The starting design is a 63-residue minibinder that lays two helices against its target, a protein-tyrosine phosphatase family protein from Comamonadaceae. Every structure and binding outcome here is a computational prediction, and none comes from an experiment.

Target sequence: MLKSVEFMSLKAVKSVVPTNGVAVISIHDSSTARDLPTFSGFFDVLRVNMLDVCEEHVGLMPGAWSDEPTLEQHFQYCALSDNFVPSLSHAHAIRSFVDRLHAHTDRLDLLVHCSAGVSRSAGVACWAGQYLGVKLLDRANVGLGEANPRIIRLLNSLPRQ

Starting binder sequence: SREFAIMKVKELIELQSKALKDLKEEYKASTSKEEKAELKKKINMIIEFIIMLQNRLKQLLSE

Folding the sequences together gives this model.
Amino acid sequence: MLKSVEFMSLKAVKSVVPTNGVAVISIHDSSTARDLPTFSGFFDVLRVNMLDVCEEHVGLMPGAWSDEPTLEQHFQYCALSDNFVPSLSHAHAIRSFVDRLHAHTDRLDLLVHCSAGVSRSAGVACWAGQYLGVKLLDRANVGLGEANPRIIRLLNSLPRQ
Amino acid sequence: SREFAIMKVKELIELQSKALKDLKEEYKASTSKEEKAELKKKINMIIEFIIMLQNRLKQLLSE
Repeated sequence: MLKSVEFMSLKAVKSVVPTNGVAVISIHDSSTARDLPTFSGFFDVLRVNMLDVCEEHVGLMPGAWSDEPTLEQHFQYCALSDNFVPSLSHAHAIRSFVDRLHAHTDRLDLLVHCSAGVSRSAGVACWAGQYLGVKLLDRANVGLGEANPRIIRLLNSLPRQ
Repeated sequence: SREFAIMKVKELIELQSKALKDLKEEYKASTSKEEKAELKKKINMIIEFIIMLQNRLKQLLSE
């Protein structure tokens, strides 16, 4: 059962001492992929290749992009190889991971990181805290103001169970 | 915020400019007519996207 969700930067998560009571969602893109630790010693790790972009960043209305972009649409939306805009596939993977951890008999804490700890990880952690009804931790006092809104919309769009 | 949006647009322009440079080098190195055609299509798409981002940046800076 998950007891808390915390979001942080890549730098911060590298300083966390791994423990079997903590699971990690590691959000990366091509610019940070080679700098990721192995996360050995944590209970479990979900690795998510998800770029920090949304429709609003490029001056489009919410929902202007497909929720499940094809590879060609991913390239059209961000013009980068090996990077993916937030999608329903990412949201399903995150939801499935969180649901599995919360169903576990042991008490667990969840860490979510991205590069800066401001947008992607904040969006996922904000959703997870509300979805599970558990404490949200923000030790760097970043706040939720810059949480990626497309990520939150996609996660909120998933059917409840 | 407006300041966060300006930062993100500048980051995207920088990333797209690097991708454009790399694709142009790949285009020059290619000996395949089919590969060159696909690279030219990608190059044109990136140029159009950079123009859109530059216009968005102008809009944000003038608000």

At the binder's N terminus, S1 hydrogen-bonds to target E146. Along helix 1, F4 rests on target V118 and E146, K8 forms a salt bridge with target D52, L12 and L15 meet target V53 and L80 respectively, and Q16 hydrogen-bonds to the backbone of target C78. On helix 2, K42, M45 and I46 gather around target F75, F49 lies against target Y77 and C78, and M52 and R56 cover target V58. Each trial alters the best binder so far, called the reference, and changed positions always belong to the binder.

Trial 1 changes F to W at position 49 and M to H at position 52, which is predicted to stabilize the complex greatly. On helix 2, W49 keeps target Y77 and trades C78 for V58 and W65. H52 replaces methionine's nonpolar contact with target V58 by a hydrogen bond to that residue's backbone. The broader indole plausibly suits this hydrophobic patch while the imidazole satisfies a polar group beside it, but their contributions cannot be separated. Both changes enter the reference.

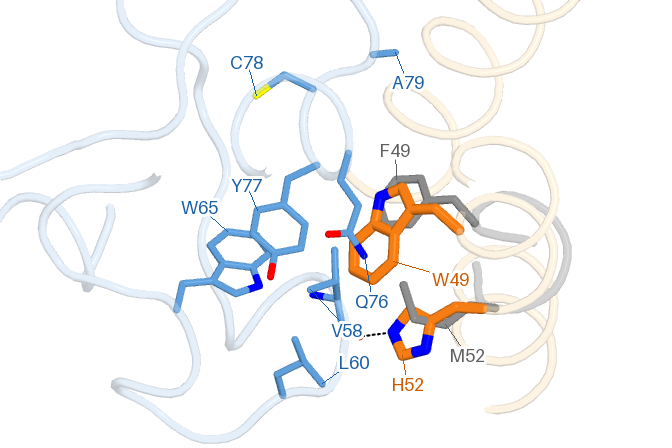
F to W at position 49 and M to H at position 52, with old side chains gray, new ones orange, and target residues, including V58, W65 and Y77, blue. These views use one predicted model apiece and draw its polar contacts as dashes; only those that persist from model to model count as bonds in the text.

In trial 2, L to Y at position 23 and R to L at position 56 are predicted to destabilize the complex severely. In the reference, L23 touches target F75 and R56 hydrogen-bonds to the backbone of target E56 and H57. A leucine side chain cannot make those bonds, which may matter, but the variant cannot be placed reliably, so its contacts are unknown.

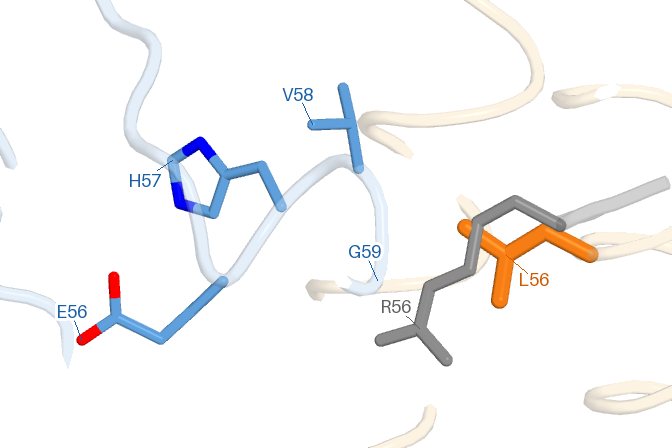
R to L at position 56, beside target E56, H57, V58 and G59.

Trial 3 pairs L to N at position 15 with L to K at position 23, and the prediction is a less stable complex. On helix 1, N15 gives up leucine's contacts with target C78 and L80, while K23 only grazes target F75. Reduced cover of these nonpolar residues is a likely cost.

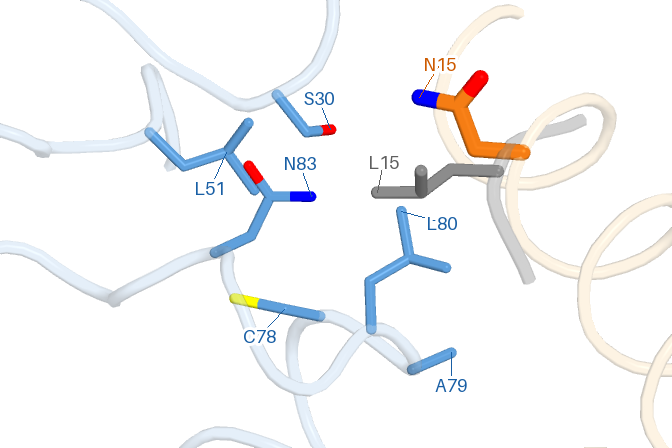
L to N at position 15, near target C78, A79 and L80.

F to Q at position 4 and K to R at position 8 make up trial 4, with strong destabilization predicted. The reference sets F4 against target H57, V118, S119 and E146, and K8 against target D52 and H57. No dependable arrangement emerges for the variant. Since arginine keeps the charge, the missing ring is a natural suspect, though either change could be responsible.

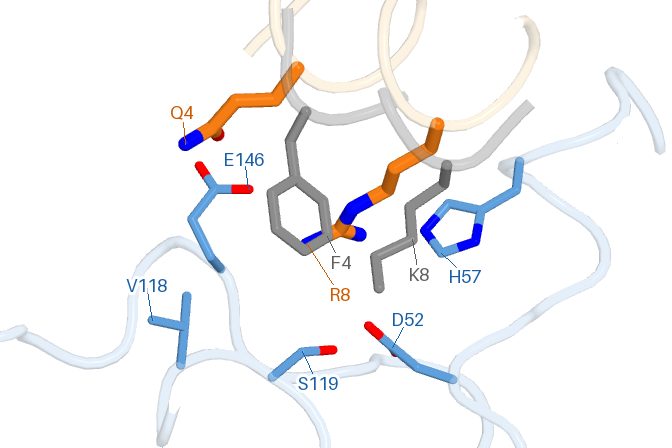
F to Q at position 4 and K to R at position 8, with target D52, H57, V118 and E146.

Trial 5, L to H at position 23 with K to E at position 42, is predicted to destabilize the complex markedly. Both positions still touch target F75. Elsewhere, binder F4 loses target V118, and Q16 switches backbone partners. Histidine and glutamate may be poorer neighbours for an aromatic ring than leucine and lysine's long stem, although the contacts hardly explain so large an effect.

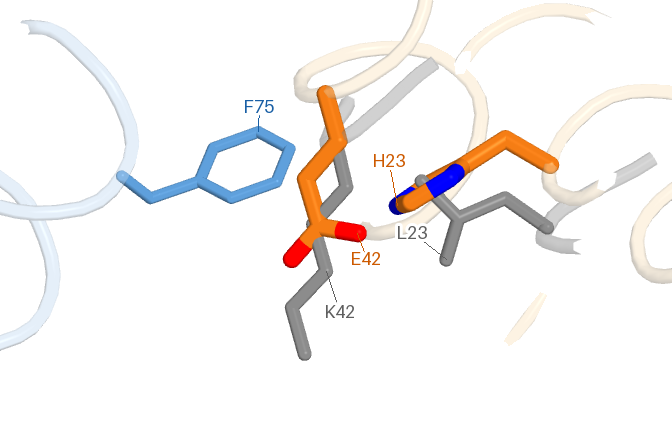
L to H at position 23 and K to E at position 42, around target F75.

For trial 6, F to Y at position 4 and K to N at position 8 give a large predicted destabilization. Y4 keeps the ring's contacts and adds a hydrogen bond to target D52. N8 hydrogen-bonds to target H57 and the D52 backbone, but the salt bridge is gone. Neutral hydrogen bonds may be a poor exchange for a charge pair, since polar groups must shed water to form them.

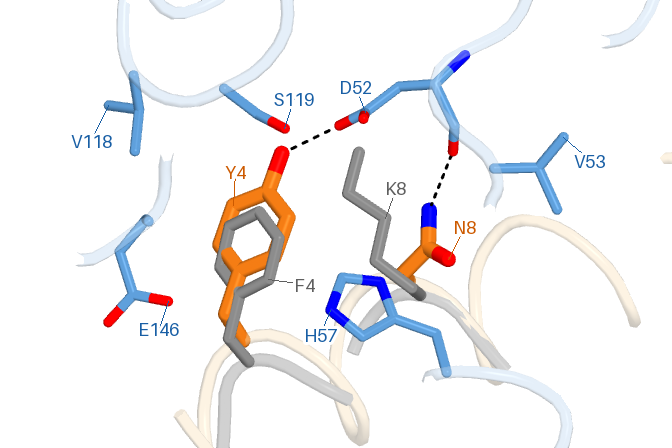
F to Y at position 4 and K to N at position 8, near target D52, H57 and V118.

Trial 7 introduces A to N at position 19 and L to P at position 23, and the complex is predicted to be far less stable. Where alanine rested on target A79, N19 bonds to its backbone, while P23 loses hold of target F75. Proline lacks the amide hydrogen a helix needs, so it may also distort helix 1.

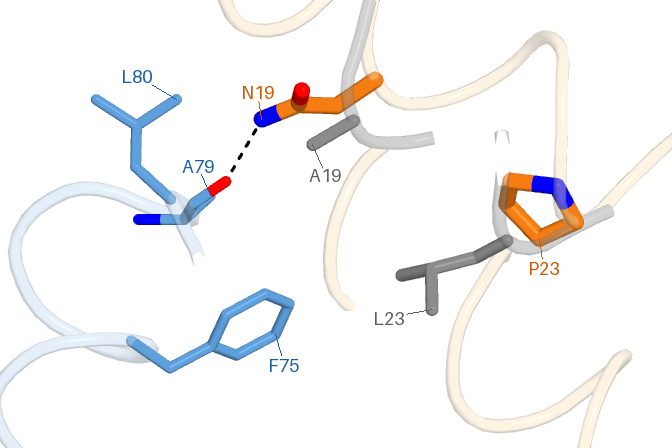
A to N at position 19 and L to P at position 23, with target F75, A79 and L80.

In trial 8, Q to A at position 16 and A to S at position 19 are predicted to destabilize the complex. The reference's Q16 hydrogen-bonds to the backbone of target Q76 and A79, whereas A16 only brushes A79 and L80. S19 picks up a bond to the target A79 backbone, and binder W49 shifts from target W65 to A79. The new bond apparently does not offset the rearrangement.

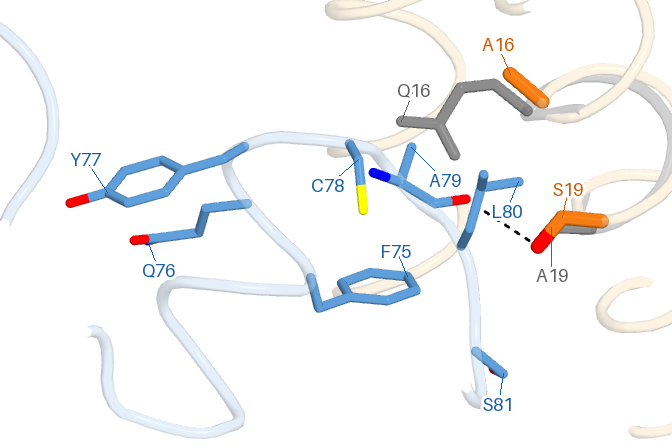
Q to A at position 16 and A to S at position 19, along target F75 to S81.

Trial 9 changes M to T at position 45 and R to F at position 56, for a predicted loss of stability. The shorter T45 touches target F75 instead of E72 and Q76. F56 still lies over target V58 and G59 but cannot donate arginine's hydrogen bonds, which suggests that covering this surface may not be enough. Threonine's low helix propensity could also contribute.

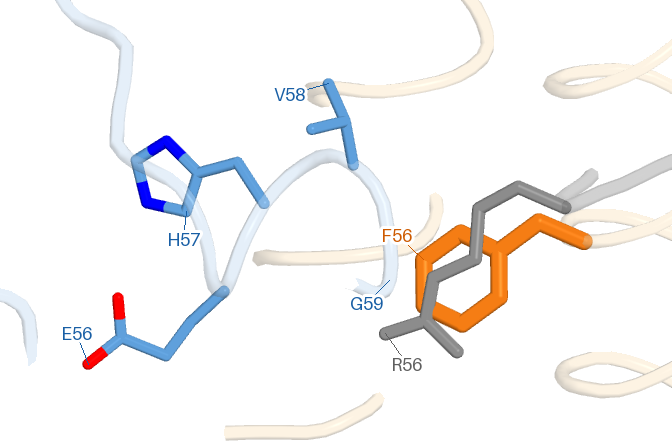
R to F at position 56, with target E56 through G59.

With V to R at position 9 and M to H at position 45, trial 10 is predicted to destabilize the complex sharply. In the reference, V9 skims target H57 and M45 lies against target E72 and Q76. The variant's placement is too uncertain to show whether arginine's bulk or the loss of flexible methionine matters.

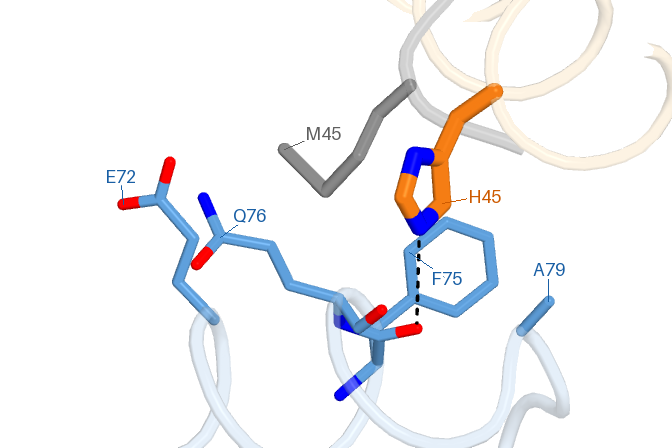
M to H at position 45, near target E72, F75 and Q76.

Trial 11 combines A to K at position 5 with Q to A at position 16, and predicted stability falls. Like the alanine before it, K5 makes only glancing contact, forming no salt bridge with nearby target E56. A16 gives up glutamine's hydrogen bonds, binder F4 loses target H57, and W49 leaves target W65 for C78 and A79. Neither change can be singled out.

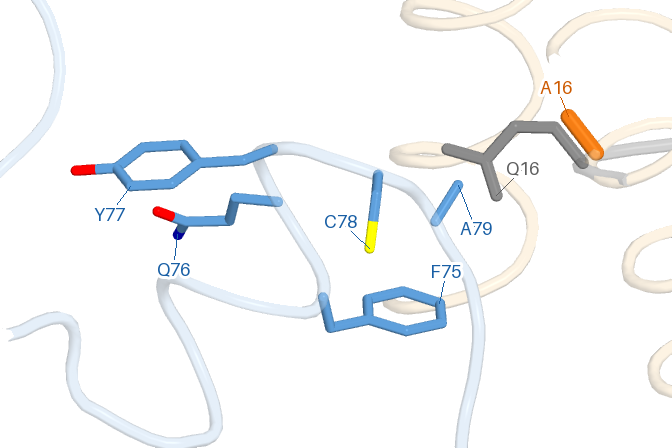
Q to A at position 16, beside target F75 through A79.

L to I at position 12 and I to L at position 46, in trial 12, are predicted to destabilize the complex greatly. I12 still meets target V53, while L46 keeps target A79 but loses F75. Binder F4 also parts from target V118. Moving a side-chain branch may alter how the helices sit, though these modest shifts leave the size of the effect unexplained.

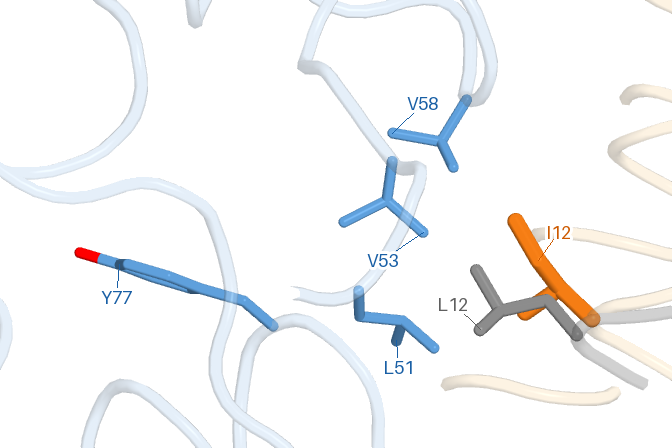
L to I at position 12, among target L51, V53, V58 and Y77.

Trial 13 makes the changes I to A at position 46 and H to F at position 52, and a much less stable complex is predicted. A46 loses target F75 and scarcely reaches A79. F52 cannot make histidine's hydrogen bond to the backbone of target V58 and hardly touches that residue, consistent with a polar ring suiting this spot better.

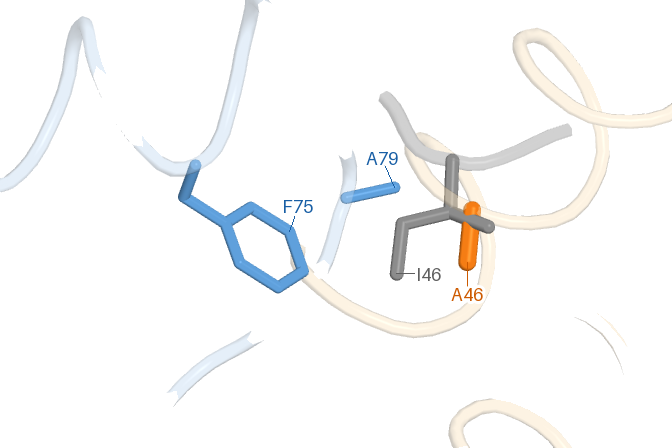
I to A at position 46, with target F75 and A79.

In trial 14, F to Y at position 4 and A to L at position 19 bring a predicted destabilization. Y4 again adds a hydrogen bond to target D52, and L19 reaches target F75 as well as A79, while binder Q16 loses its bond to the A79 backbone. Burying a hydroxyl or crowding target A79 might outweigh the added contacts.

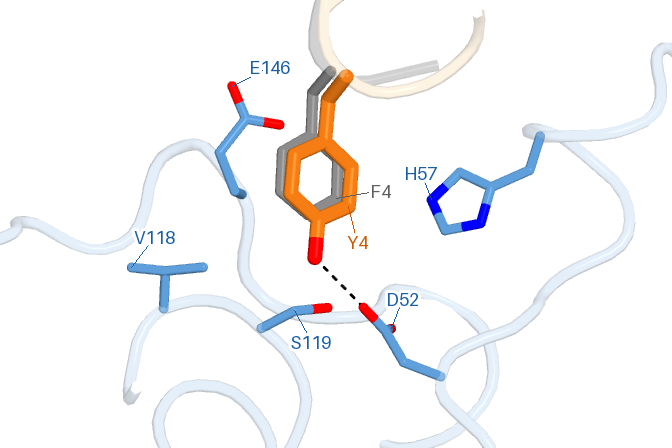
F to Y at position 4, amid target D52, H57, V118, S119 and E146.

Trial 15 joins L to M at position 15 with R to E at position 56 and is predicted to destabilize the complex severely. The variant has no trustworthy placement, so whether M15 keeps leucine's contacts with target C78 and L80 is unknown. Glutamate cannot donate arginine's bonds to the target backbone, and it may be repelled by target E56.

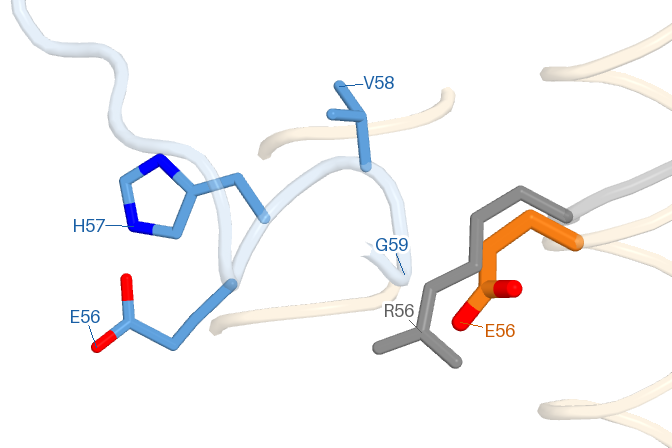
R to E at position 56, next to target E56, H57, V58 and G59.

Trial 16 combines Q to A at position 16 with I to A at position 46, which is predicted to stabilize the complex. Glutamine's hydrogen bonds and isoleucine's contact with target F75 disappear, and both alanines sit lightly by target A79. Binder W49 gains target C78 and A79. Each change has appeared with other partners in less stable designs, so context matters. Trimming both may let the helices settle around target A79, but W49 made similar gains in trials 11 and 13, so contacts alone do not explain the result. Both alanines join the reference.

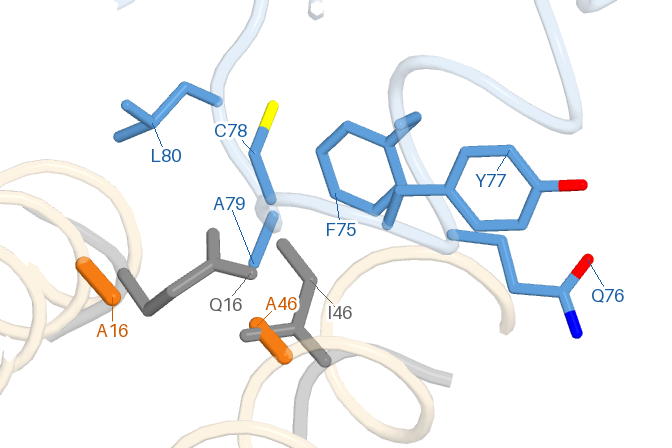
Q to A at position 16 and I to A at position 46, along target F75 to L80.

In trial 17, S to Y at position 1 and L to I at position 15 are predicted to destabilize the complex strongly. S1 bonds to target E146 through both backbone and side chain, whereas Y1 merely brushes target H57 and E146. I15 retains target L80, although binder L23 loses target F75. A loosened terminus and a branched residue shifting helix 1 are both plausible causes.

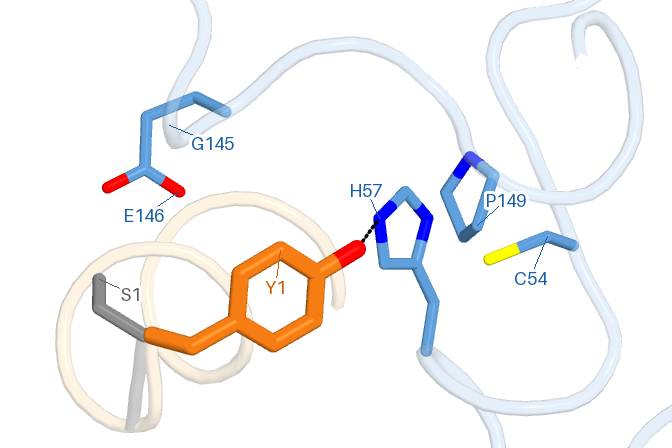
S to Y at position 1, near target H57, G145 and E146.

Trial 18 changes S to R at position 1 and K to M at position 41, lowering predicted stability. R1 keeps the backbone hydrogen bond to target E146 but not the one from serine's side chain. On helix 2, M41 drops lysine's salt bridge with target E72 and finds no lasting partner. Either lost link to an acidic residue could account for the decline.

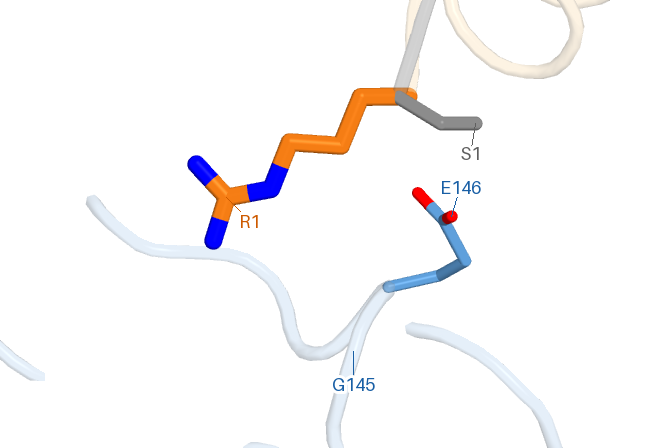
S to R at position 1, with target G145 and E146.

L to Q at position 15 and K to E at position 40, in trial 19, leave predicted stability about unchanged. Q15 lies against target L80 as leucine did, perhaps because glutamine reaches further than the asparagine tried earlier. Position 40 has no persistent target contact with either charge. The reference stays as it is.

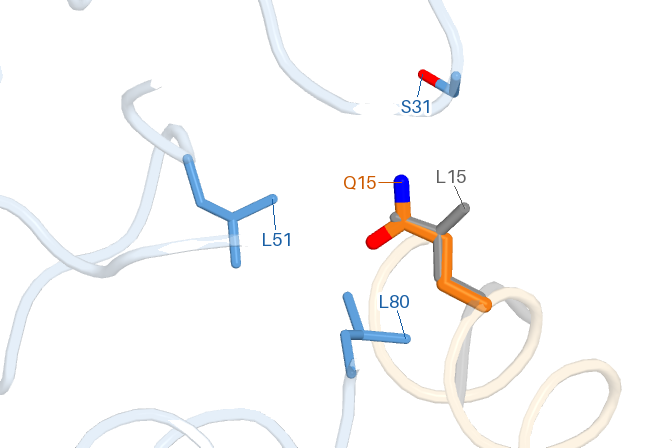
L to Q at position 15, near target S31, L51 and L80.

The best design overall comes from trial 16 and carries A16, A46, W49 and H52. Its interface is modelled with confidence, and its complex is predicted to be far more stable than the starting one.

Final binder sequence: SREFAIMKVKELIELASKALKDLKEEYKASTSKEEKAELKKKINMAIEWIIHLQNRLKQLLSE

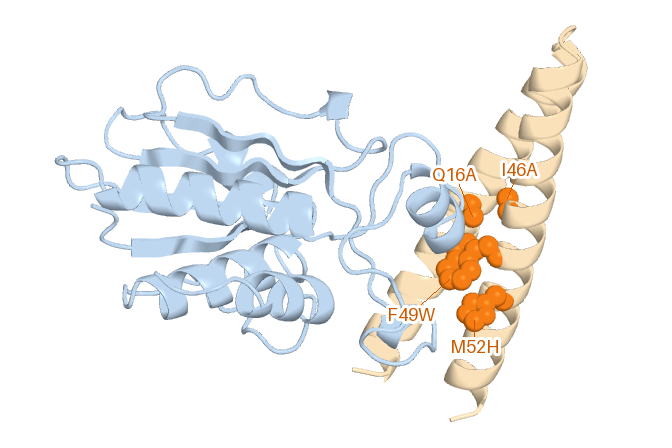
The whole final complex, with the target pale blue, the binder pale orange, and side chains that differ from the start as orange spheres.

Because changes came in pairs, what this target wants at any single position is an inference. On helix 2, the predictions favor tryptophan at 49 against target V58 and Y77 to A79, together with histidine at 52 and arginine at 56 to hydrogen-bond to the target backbone from E56 to V58. They favor alanines at 16 and 46 as a pair, and aliphatic cover for target F75 from binder L23, K42 and M45. Near the N terminus they favor phenylalanine at 4, and the target's acidic E146, D52 and E72 are best met by serine at 1 and lysines at 8 and 41, respectively. Position 15 appears to accept leucine or glutamine against target L80, and position 40 seems tolerant.

The predictions disfavor designs that remove those salt bridges, give up the hydrogen bonds at 1, 52 or 56, place proline in helix 1, or put histidine and glutamate around target F75. They also caution against assuming that an extra hydrogen bond will help, or that exchanging leucine and isoleucine is harmless.